# A nanobody interface with SEC13

The target was Protein SEC13 homolog, a β-propeller protein found in the COPII vesicle coat and the nuclear pore. The sequence used may represent only part of it.

Target sequence: MGVNSVSWAPATSPGSIVSSAPGPGSVGNRRFVTGGSDNVLKIWSFDPASQSYKQEGEPLTGHTDWVRDVAWSPTVLQKSYIASASQDKTVRIWTSDPSSNGQWDSKVLNFDAPVWRVSWSLSGNVLAVSGADNKVSLWKENLRGEWECVKSIEE

Starting nanobody: QVQLVESGGGLVQAGGSLRLSCAASGRTSSIKAMGWFRQAQGKEREFVATIIRSGGRTYYTNSVKGRFTISRDDATNTVYLQMNSLKPEDTAIYYCAALELDTDILLHRERLYDYWGQGTQVTVSS

Co-folded model of the target and the binder:
Amino acid sequence: MGVNSVSWAPATSPGSIVSSAPGPGSVGNRRFVTGGSDNVLKIWSFDPASQSYKQEGEPLTGHTDWVRDVAWSPTVLQKSYIASASQDKTVRIWTSDPSSNGQWDSKVLNFDAPVWRVSWSLSGNVLAVSGADNKVSLWKENLRGEWECVKSIEE
Amino acid sequence: QVQLVESGGGLVQAGGSLRLSCAASGRTSSIKAMGWFRQAQGKEREFVATIIRSGGRTYYTNSVKGRFTISRDDATNTVYLQMNSLKPEDTAIYYCAALELDTDILLHRERLYDYWGQGTQVTVSS
């Protein structure tokens, strides 16, 4: 079973900052996400005590086929956002806030074909999605937290 | 509704300079980026440069980096393309394009852009 994609959280994202004594060069707790052929996402965080990365919480389940791509949003707002693209013809947008004790909720975007790639804009406000249908669609979250396709372009 | 009008095209000798202008009118508050594409005779339209309103970041195709500069005057909703060290291969119709989506990805894709000007001819002679 292979890992198909990995993506780092931004260094200043929620959960990346460790409370510590004052001092120059404070280091935040680094995190990344993986997705693969076991159909799940896994969150990994650096454990200072062991000086190694450990799986954070349970695997994120919902996809019913290979996770082909994952992308952690570069936004430094209150919530963390992760997008995943799957052979199951969906993208899932996973969200977690600092108060959720490591729990992630997801919203599902449905497509007519397997999805291969997800990519966030630099600001994190637009998600680009592409897959087997030779289209690139752009998505934004509205004020109610719902995701809308705002552009679709064919190659 | 947004309207784009290009100006500043013309004939210039190789090594010369031209400055193109694109004035936007109508519902200009919706515009999040403006840029330039060009189409040489017998060729597909290609990306030249774009400037994003938010933060003023600029993007260029490789063949014009260091020679062309895109800039924006927010007060007049006008975008400029300063073209220096012009070469015969820069000969083309130059089109202004505007985008209502605030994004920094896919800016080289002409199908991303919502509004287009009529084009202005630039001819660079040997």
């Amino acid at each position: 079973m292979g890992v198909n994609s990995v993506s780092w959280a931004p260094a200043t994202s929620p959960g990346s900052i460790v409370s510590s004594a004052p001092g120059p060069g404070s280091v935040g707790n680094r995190r990344f996400v993986t997705g693969g052929s076991d159909n799940v996402l896994k969150i990994w965080s650096f454990d200072p005590a062991s000086q190694s990365y450990k799986q954070e919480g349970e695997p994120l389940t919902g996809h019913t086929d290979w996770v082909r791509d994952v992308a952690w949003s570069p936004t430094v707002l209150q919530k963390s956002y992760i997008a995943s693209a799957s052979q199951d013809k969906t993208v899932r947008i996973w969200t977690s806030d600092p108060s959720s004790n490591g729990q992630w909720d997801s919203k599902v975007l449905n497509f007519d074909a397997p999805v291969w790639r997800v990519s966030w804009s630099l600001s994190g406000n637009v998600l680009a999605v592409s897959g087997a249908d030779n289209k690139v669609s752009l998505w934004k979250e509205n004020l109610r937290g719902e995701w809308e396709c705002v552009k679709s372009i064919e190659e | 509704q947004v309207q784009l009008v290009e100006s500043g095209g013309g004939l210039v000798q190789a090594g010369g300079s031209l400055r193109l202008s694109c004035a936007a009118s109508g519902r200009t508050s919706s515009i999040k980026a403006m840029g330039w594409f060009r189409q040489a005779q017998g060729k597909e339209r290609e990306f030249v440069a774009t400037i994003i309103r938010s933060g003023g970041r600029t993007y260029y195709t490789n063949s014009v980096k260091g020679r062309f500069t895109i800039s924006r005057d927010d007060a007049t909703n006008t975008v400029y393309l300063q073209m220096n060290s012009l070469k015969p291969e820069d000969t083309a119709i130059y089109y202004c394009a505007a985008l209502e989506l605030d994004t920094d990805i896919l800016l080289h894709r002409e199908r991303l852009y919502d509004y287009w000007g009529q084009g202005t001819q630039v001819t660079v002679s040997s």

Residues are numbered sequentially along each chain, not by an antibody scheme. The target's site included strand residues S119, A128, V136, L138, K140, V150, K151, I153 and E154, and loop residues S121, L122, N125, V126 and E155. The 126-residue nanobody met this mixture of hydrophobic, polar and charged groups with its CDR3 loop.

All structures and outcomes here were computed, and none was confirmed by experiment. Each step was built on the best design so far and compared with it.

## The target's C-terminal end

The first step combined the binder replacements A33L and L112I. A33, in CDR1, had no consistent target contact, while L112, in CDR3, lay against the target's K151 and hydrogen-bonded to it through its own backbone. The modelled interface improved, and both replacements were carried forward. I112 packed against the target's L138 and K151 without that hydrogen bond, and L33 stayed out of contact. This step alone could not show which replacement mattered.

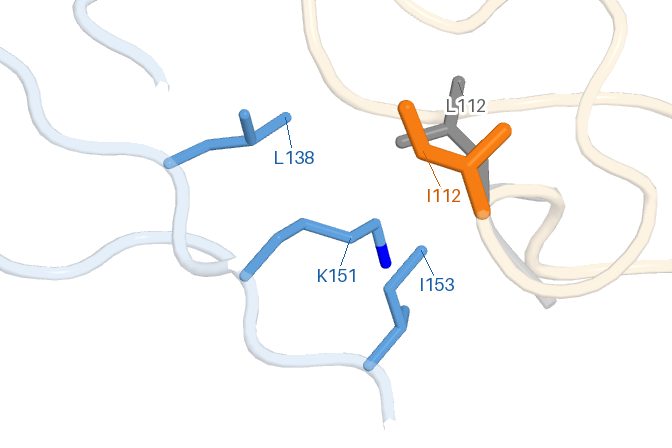
L112I near the target's L138, K151 and I153, with the old side chain gray, the new one orange and target residues blue. Throughout, dashed lines are the polar contacts of just the one model drawn; the text follows the consensus of the predictions, so the two can differ.

Step 2 made the CDR3 replacement R109F, at an arginine that formed a salt bridge with the target's E155. The modelled interface deteriorated, so R109 stayed. Phenylalanine found no lasting contact. An uncharged ring cannot pair with a carboxylate, and the missing salt bridge probably explained the loss.

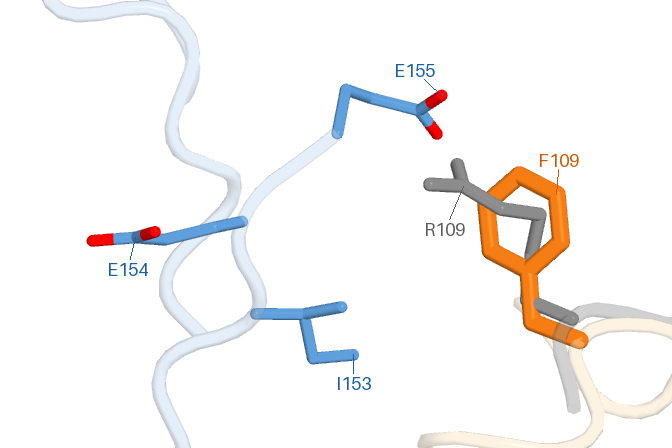
R109F beside the target's I153, E154 and E155.

Step 3 paired E110R with I112L, both in CDR3. E110 had no regular partner on the target, and I112 rested on the target's L138 and K151. The modelled interface was essentially unchanged, and neither replacement was kept. R110 also lacked a partner, which may be why reversing the charge was tolerated. L112 regained the backbone hydrogen bond to K151 and packed against K151 and I153, while the binder's I105 lost touch with the target's V126.

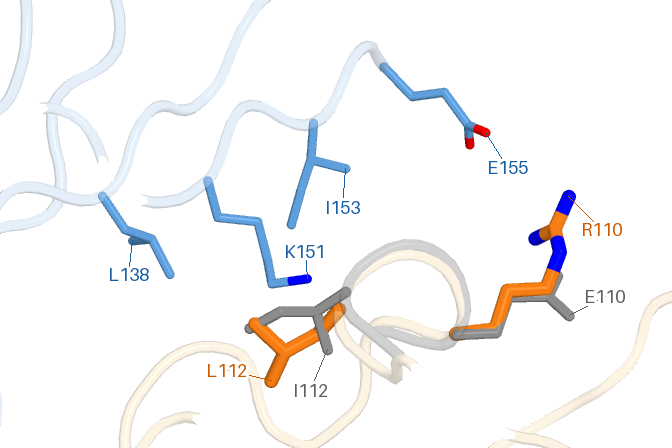
I112L and E110R with the target's L138, K151, I153 and E155.

## Around the hydrophobic patch

Step 4 introduced L101N and L106G in CDR3. Both leucines lay against the target's L138, and L101 also reached V150. The modelled interface deteriorated sharply, and the variant was discarded. It could not be placed on the target with confidence. A polar amide and a residue with no side chain would both cover this nonpolar patch poorly, though their effects could not be separated.

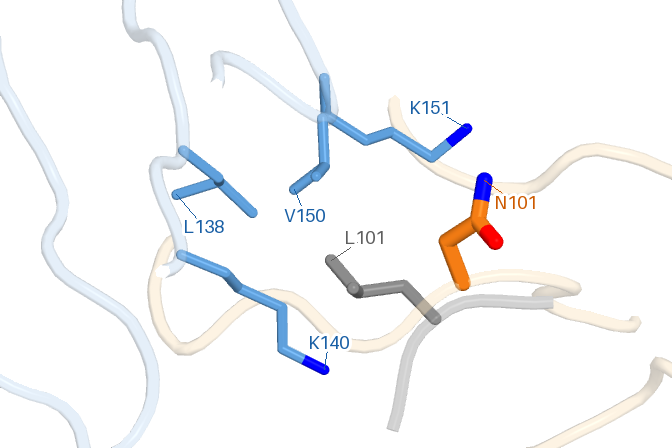
L101N, with the variant laid onto the earlier design's pose, near the target's L138, K140, V150 and K151.

In step 5, I112L was made alone, at the isoleucine touching the target's L138 and K151. The modelled interface held about level, so I112 remained. Leucine again made the backbone hydrogen bond to K151 and packed against K151 and I153, and the two isomers seemed interchangeable. Because this variant was simply the starting nanobody with A33L, it pointed to A33L as the source of the first gain. The contacts did not explain that effect.

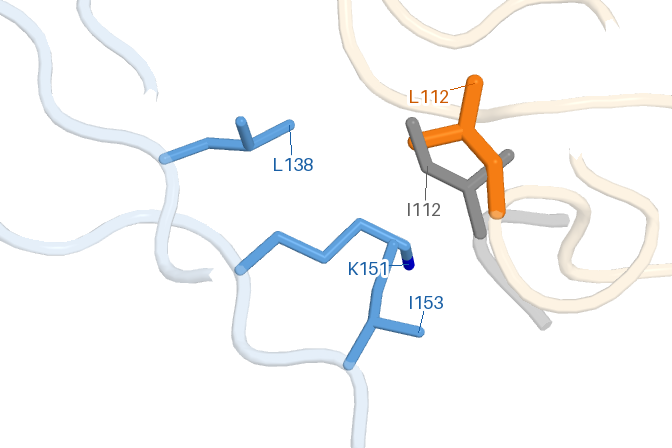
I112L among the target's L138, K151 and I153.

Step 6 joined R57T, in CDR2, to I112L. The binder's R57 only grazed the target's L122, and I112 still sat on L138 and K151. Little changed in the modelled interface, and the pair was not adopted. T57 made no consistent contact, while L112 packed against K151 and hydrogen-bonded to it through the backbone. The arginine's glancing contact apparently contributed little.

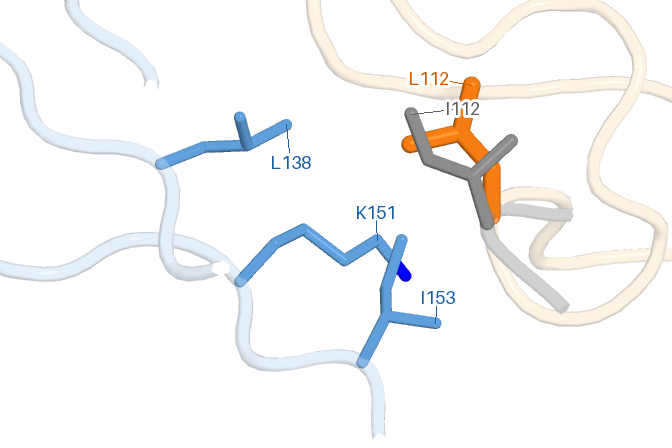
I112L shown with the target's L138, K151 and I153.

## Charged contacts of CDR3

Step 7 was D104T. The binder's aspartate nestled against the target's S121 and L122 and hydrogen-bonded to the L122 backbone. A large deterioration of the modelled interface followed, and D104 was retained. The variant had no reliable binding pose. A carboxylate is a strong acceptor for a backbone NH, and threonine's neutral hydroxyl, on a branched side chain, probably could not reproduce that interaction.

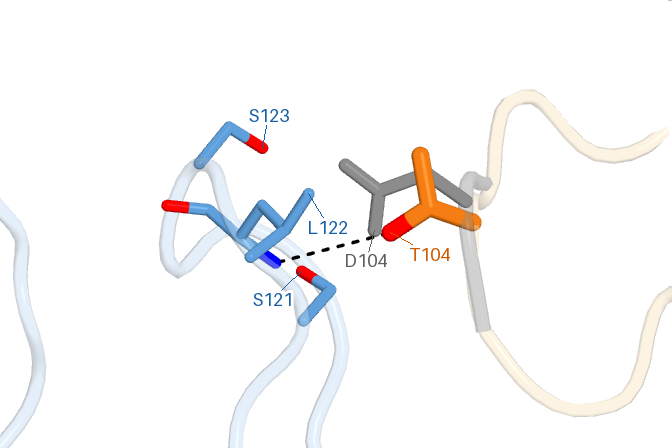
D104T next to the target's S121, L122 and S123.

Step 8 returned to the binder's R109, the salt-bridge partner of the target's E155, with R109K. The modelled interface neither improved nor deteriorated appreciably, and arginine stayed. Lysine preserved the salt bridge and also lay against the target's I153. Taken with R109F, this suggested that the position needed a positive charge and that either basic residue could supply it.

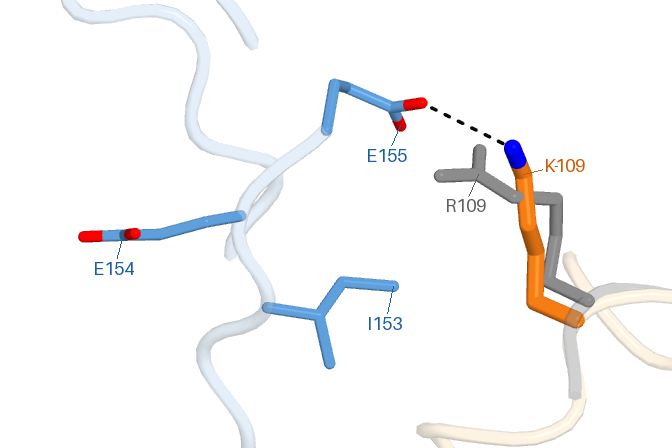
R109K alongside the target's I153, E154 and E155.

## The front half of CDR3 and its neighbours

Step 9 combined L101W with D104M. The binder's L101 covered the target's L138 and V150, and D104 held the S121–L122 loop by packing and a hydrogen bond. The modelled interface deteriorated greatly, and both replacements were dropped. No trustworthy pose emerged. Methionine lacks the carboxylate, and tryptophan may have been too bulky for the patch, so either or both could have been responsible.

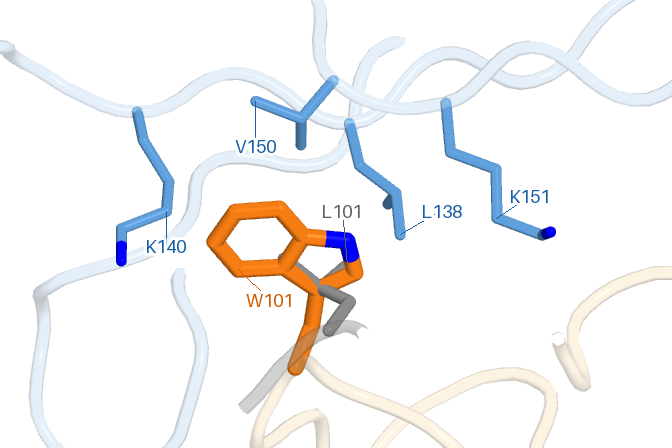
L101W by the target's L138, K140, V150 and K151.

Step 10 made L99N near the start of CDR3, where the leucine merely brushed the target's K151. The result was a marked deterioration of the modelled interface, so L99 stayed. The variant's position on the target was uncertain. So slight a contact did not account for the loss, although leucine may have helped support the shape of CDR3.

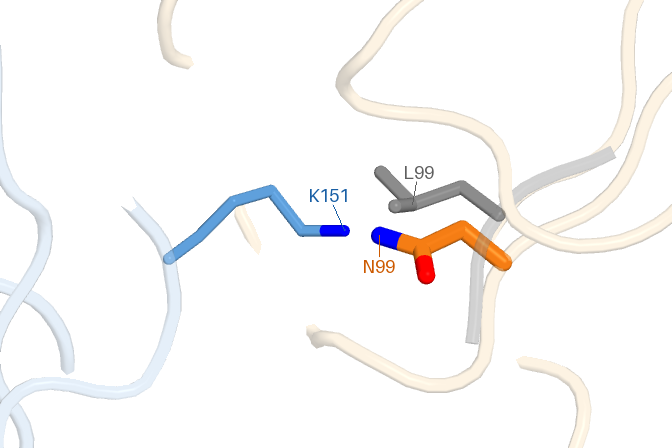
L99N near the target's K151.

Step 11 brought together D104T and I112W, replacing the binder's hydrogen-bond partner for the L122 backbone and its isoleucine on the target's L138 and K151. The modelled interface deteriorated severely, and the variant was set aside. It too lacked a dependable pose. Since D104T alone had done comparable damage, the step revealed little about tryptophan at position 112.

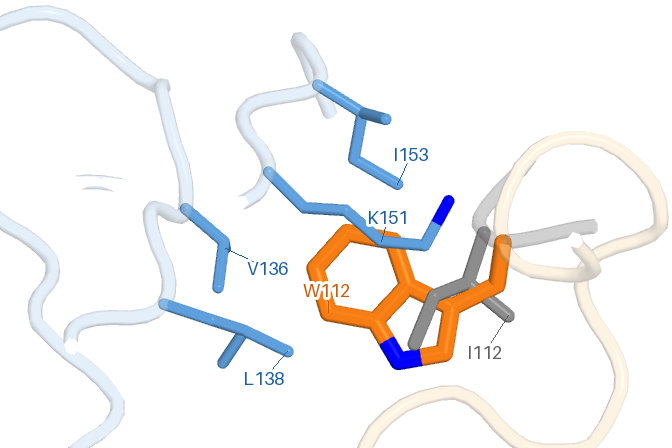
I112W with the target's V136, L138, K151 and I153.

Step 12 tested L101F alone, at the binder leucine resting on the target's L138 and V150. The modelled interface deteriorated, and leucine was kept. The ring spread across the target's V126, L138, K140 and V150, but the binder's adjacent D102 lost its backbone hydrogen bond to the target's N125. The extra bulk may have nudged the loop out of position, at a cost that broader packing did not repay.

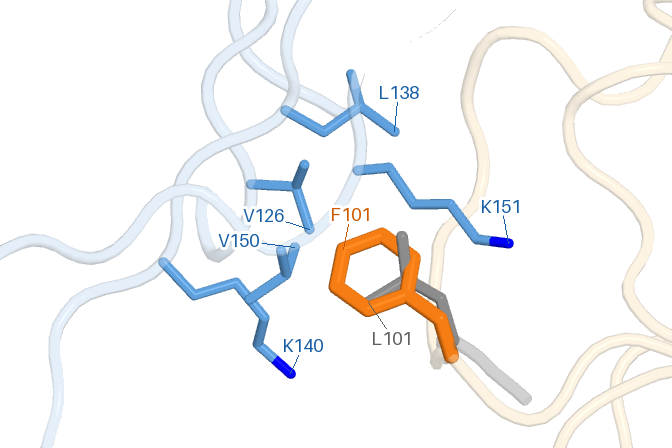
L101F among the target's V126, L138, K140, V150 and K151.

## The strands bearing S119 and I153

Step 13 was I105Q, at a CDR3 isoleucine packed against the target's S121, V126 and A128. The modelled interface improved, and Q105 joined the best design so far. Glutamine lay against S121 and L138 and hydrogen-bonded to the backbone of the target's S119. Its length probably let it cross a nonpolar surface and reach a polar group that isoleucine could not satisfy.

Other contacts shifted too. The binder's L101 gained packing with the target's V126 and K140, and its T103 with V126. The binder's R111 lost a hydrogen bond to the target's E154 backbone, and I112 exchanged its packing on L138 and K151 for packing on I153 and a backbone hydrogen bond to K151.

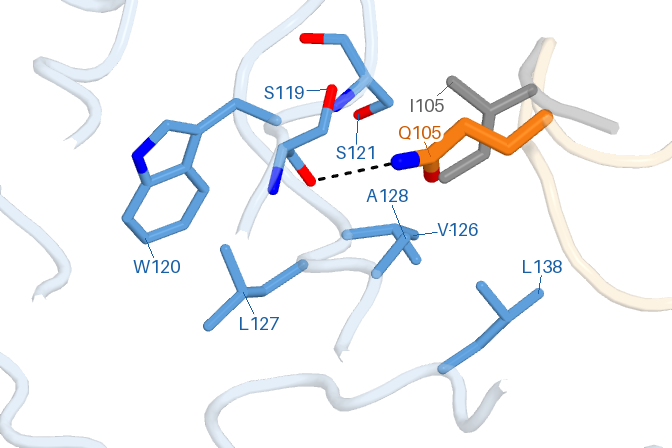
I105Q with the target's S119, W120, S121, V126, L127, A128 and L138.

Step 14 combined R111K and I112L in CDR3. Both old residues lay against the target's I153, and I112 also made the backbone hydrogen bond to K151. Here the modelled interface improved, and both replacements were carried forward. K111 and L112 kept the same contacts, which therefore did not explain the gain. I112L had been neutral earlier, but that was before Q105 was present, so neither replacement could be credited alone.

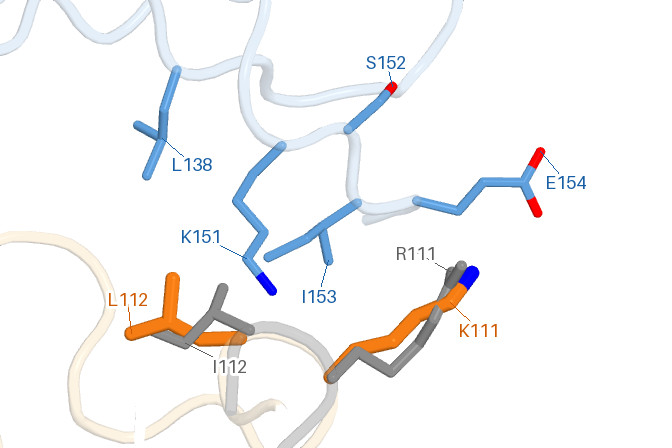
I112L and R111K near the target's L138, K151, S152, I153 and E154.

Step 15 shortened the binder's glutamine with Q105N. Q105 had touched the target's S121 and hydrogen-bonded to the S119 backbone. The modelled interface deteriorated steeply, so glutamine remained. Asparagine packed against the target's S121, A128 and L138 but made no hydrogen bond to S119. One methylene shorter, it probably left an unsatisfied amide in nonpolar surroundings, a penalty that the original isoleucine would not have paid.

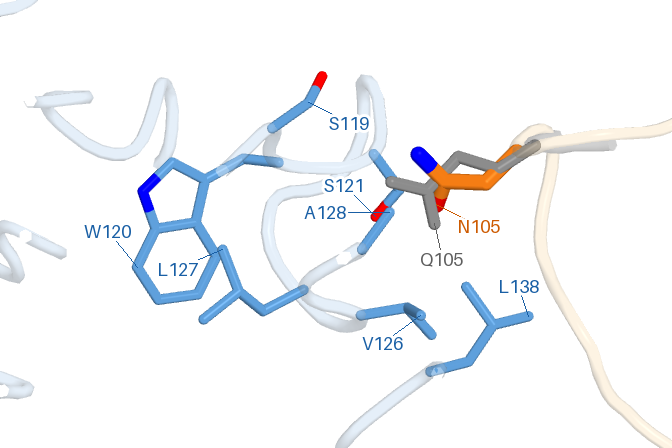
Q105N with the target's S119, W120, S121, V126, L127, A128 and L138.

## What the target wanted from a binder

The best design overall came from step 14. It carried A33L, I105Q and R111K, with position 112 back at leucine. Its modelled interface was greatly improved over the start and was predicted with confidence.

Final nanobody: QVQLVESGGGLVQAGGSLRLSCAASGRTSSIKLMGWFRQAQGKEREFVATIIRSGGRTYYTNSVKGRFTISRDDATNTVYLQMNSLKPEDTAIYYCAALELDTDQLLHREKLYDYWGQGTQVTVSS

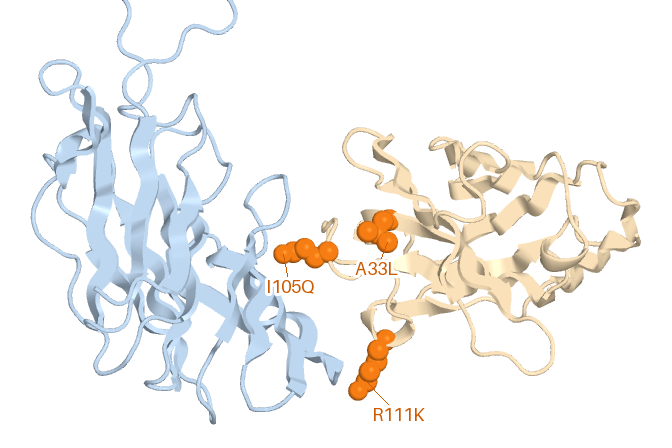
The whole final complex, with the target pale blue, the binder pale orange and side chains that differ from the start as orange spheres.

The predictions favored a CDR3 that combined aliphatic packing with well-placed polar groups. The binder's L101 and L106 covered the target's patch of V126, V136, L138 and V150, although L106 was never varied alone. Aspartate at binder position 104 and glutamine at 105 hydrogen-bonded to the target's backbone at L122 and S119. At 109, arginine or lysine paired with the target's E155.

The binder's K111 and L112 were favored together against the target's I153, and leucine was preferred at 33 and 99 despite little or no direct contact. The binder's D102, T103 and D114 met the target's N125, V126 and K151 respectively, but were never varied.

The predictions argued against phenylalanine at binder positions 101 and 109, asparagine at 99 or 105, and giving up the aspartate at 104 or the leucine pair at 101 and 106.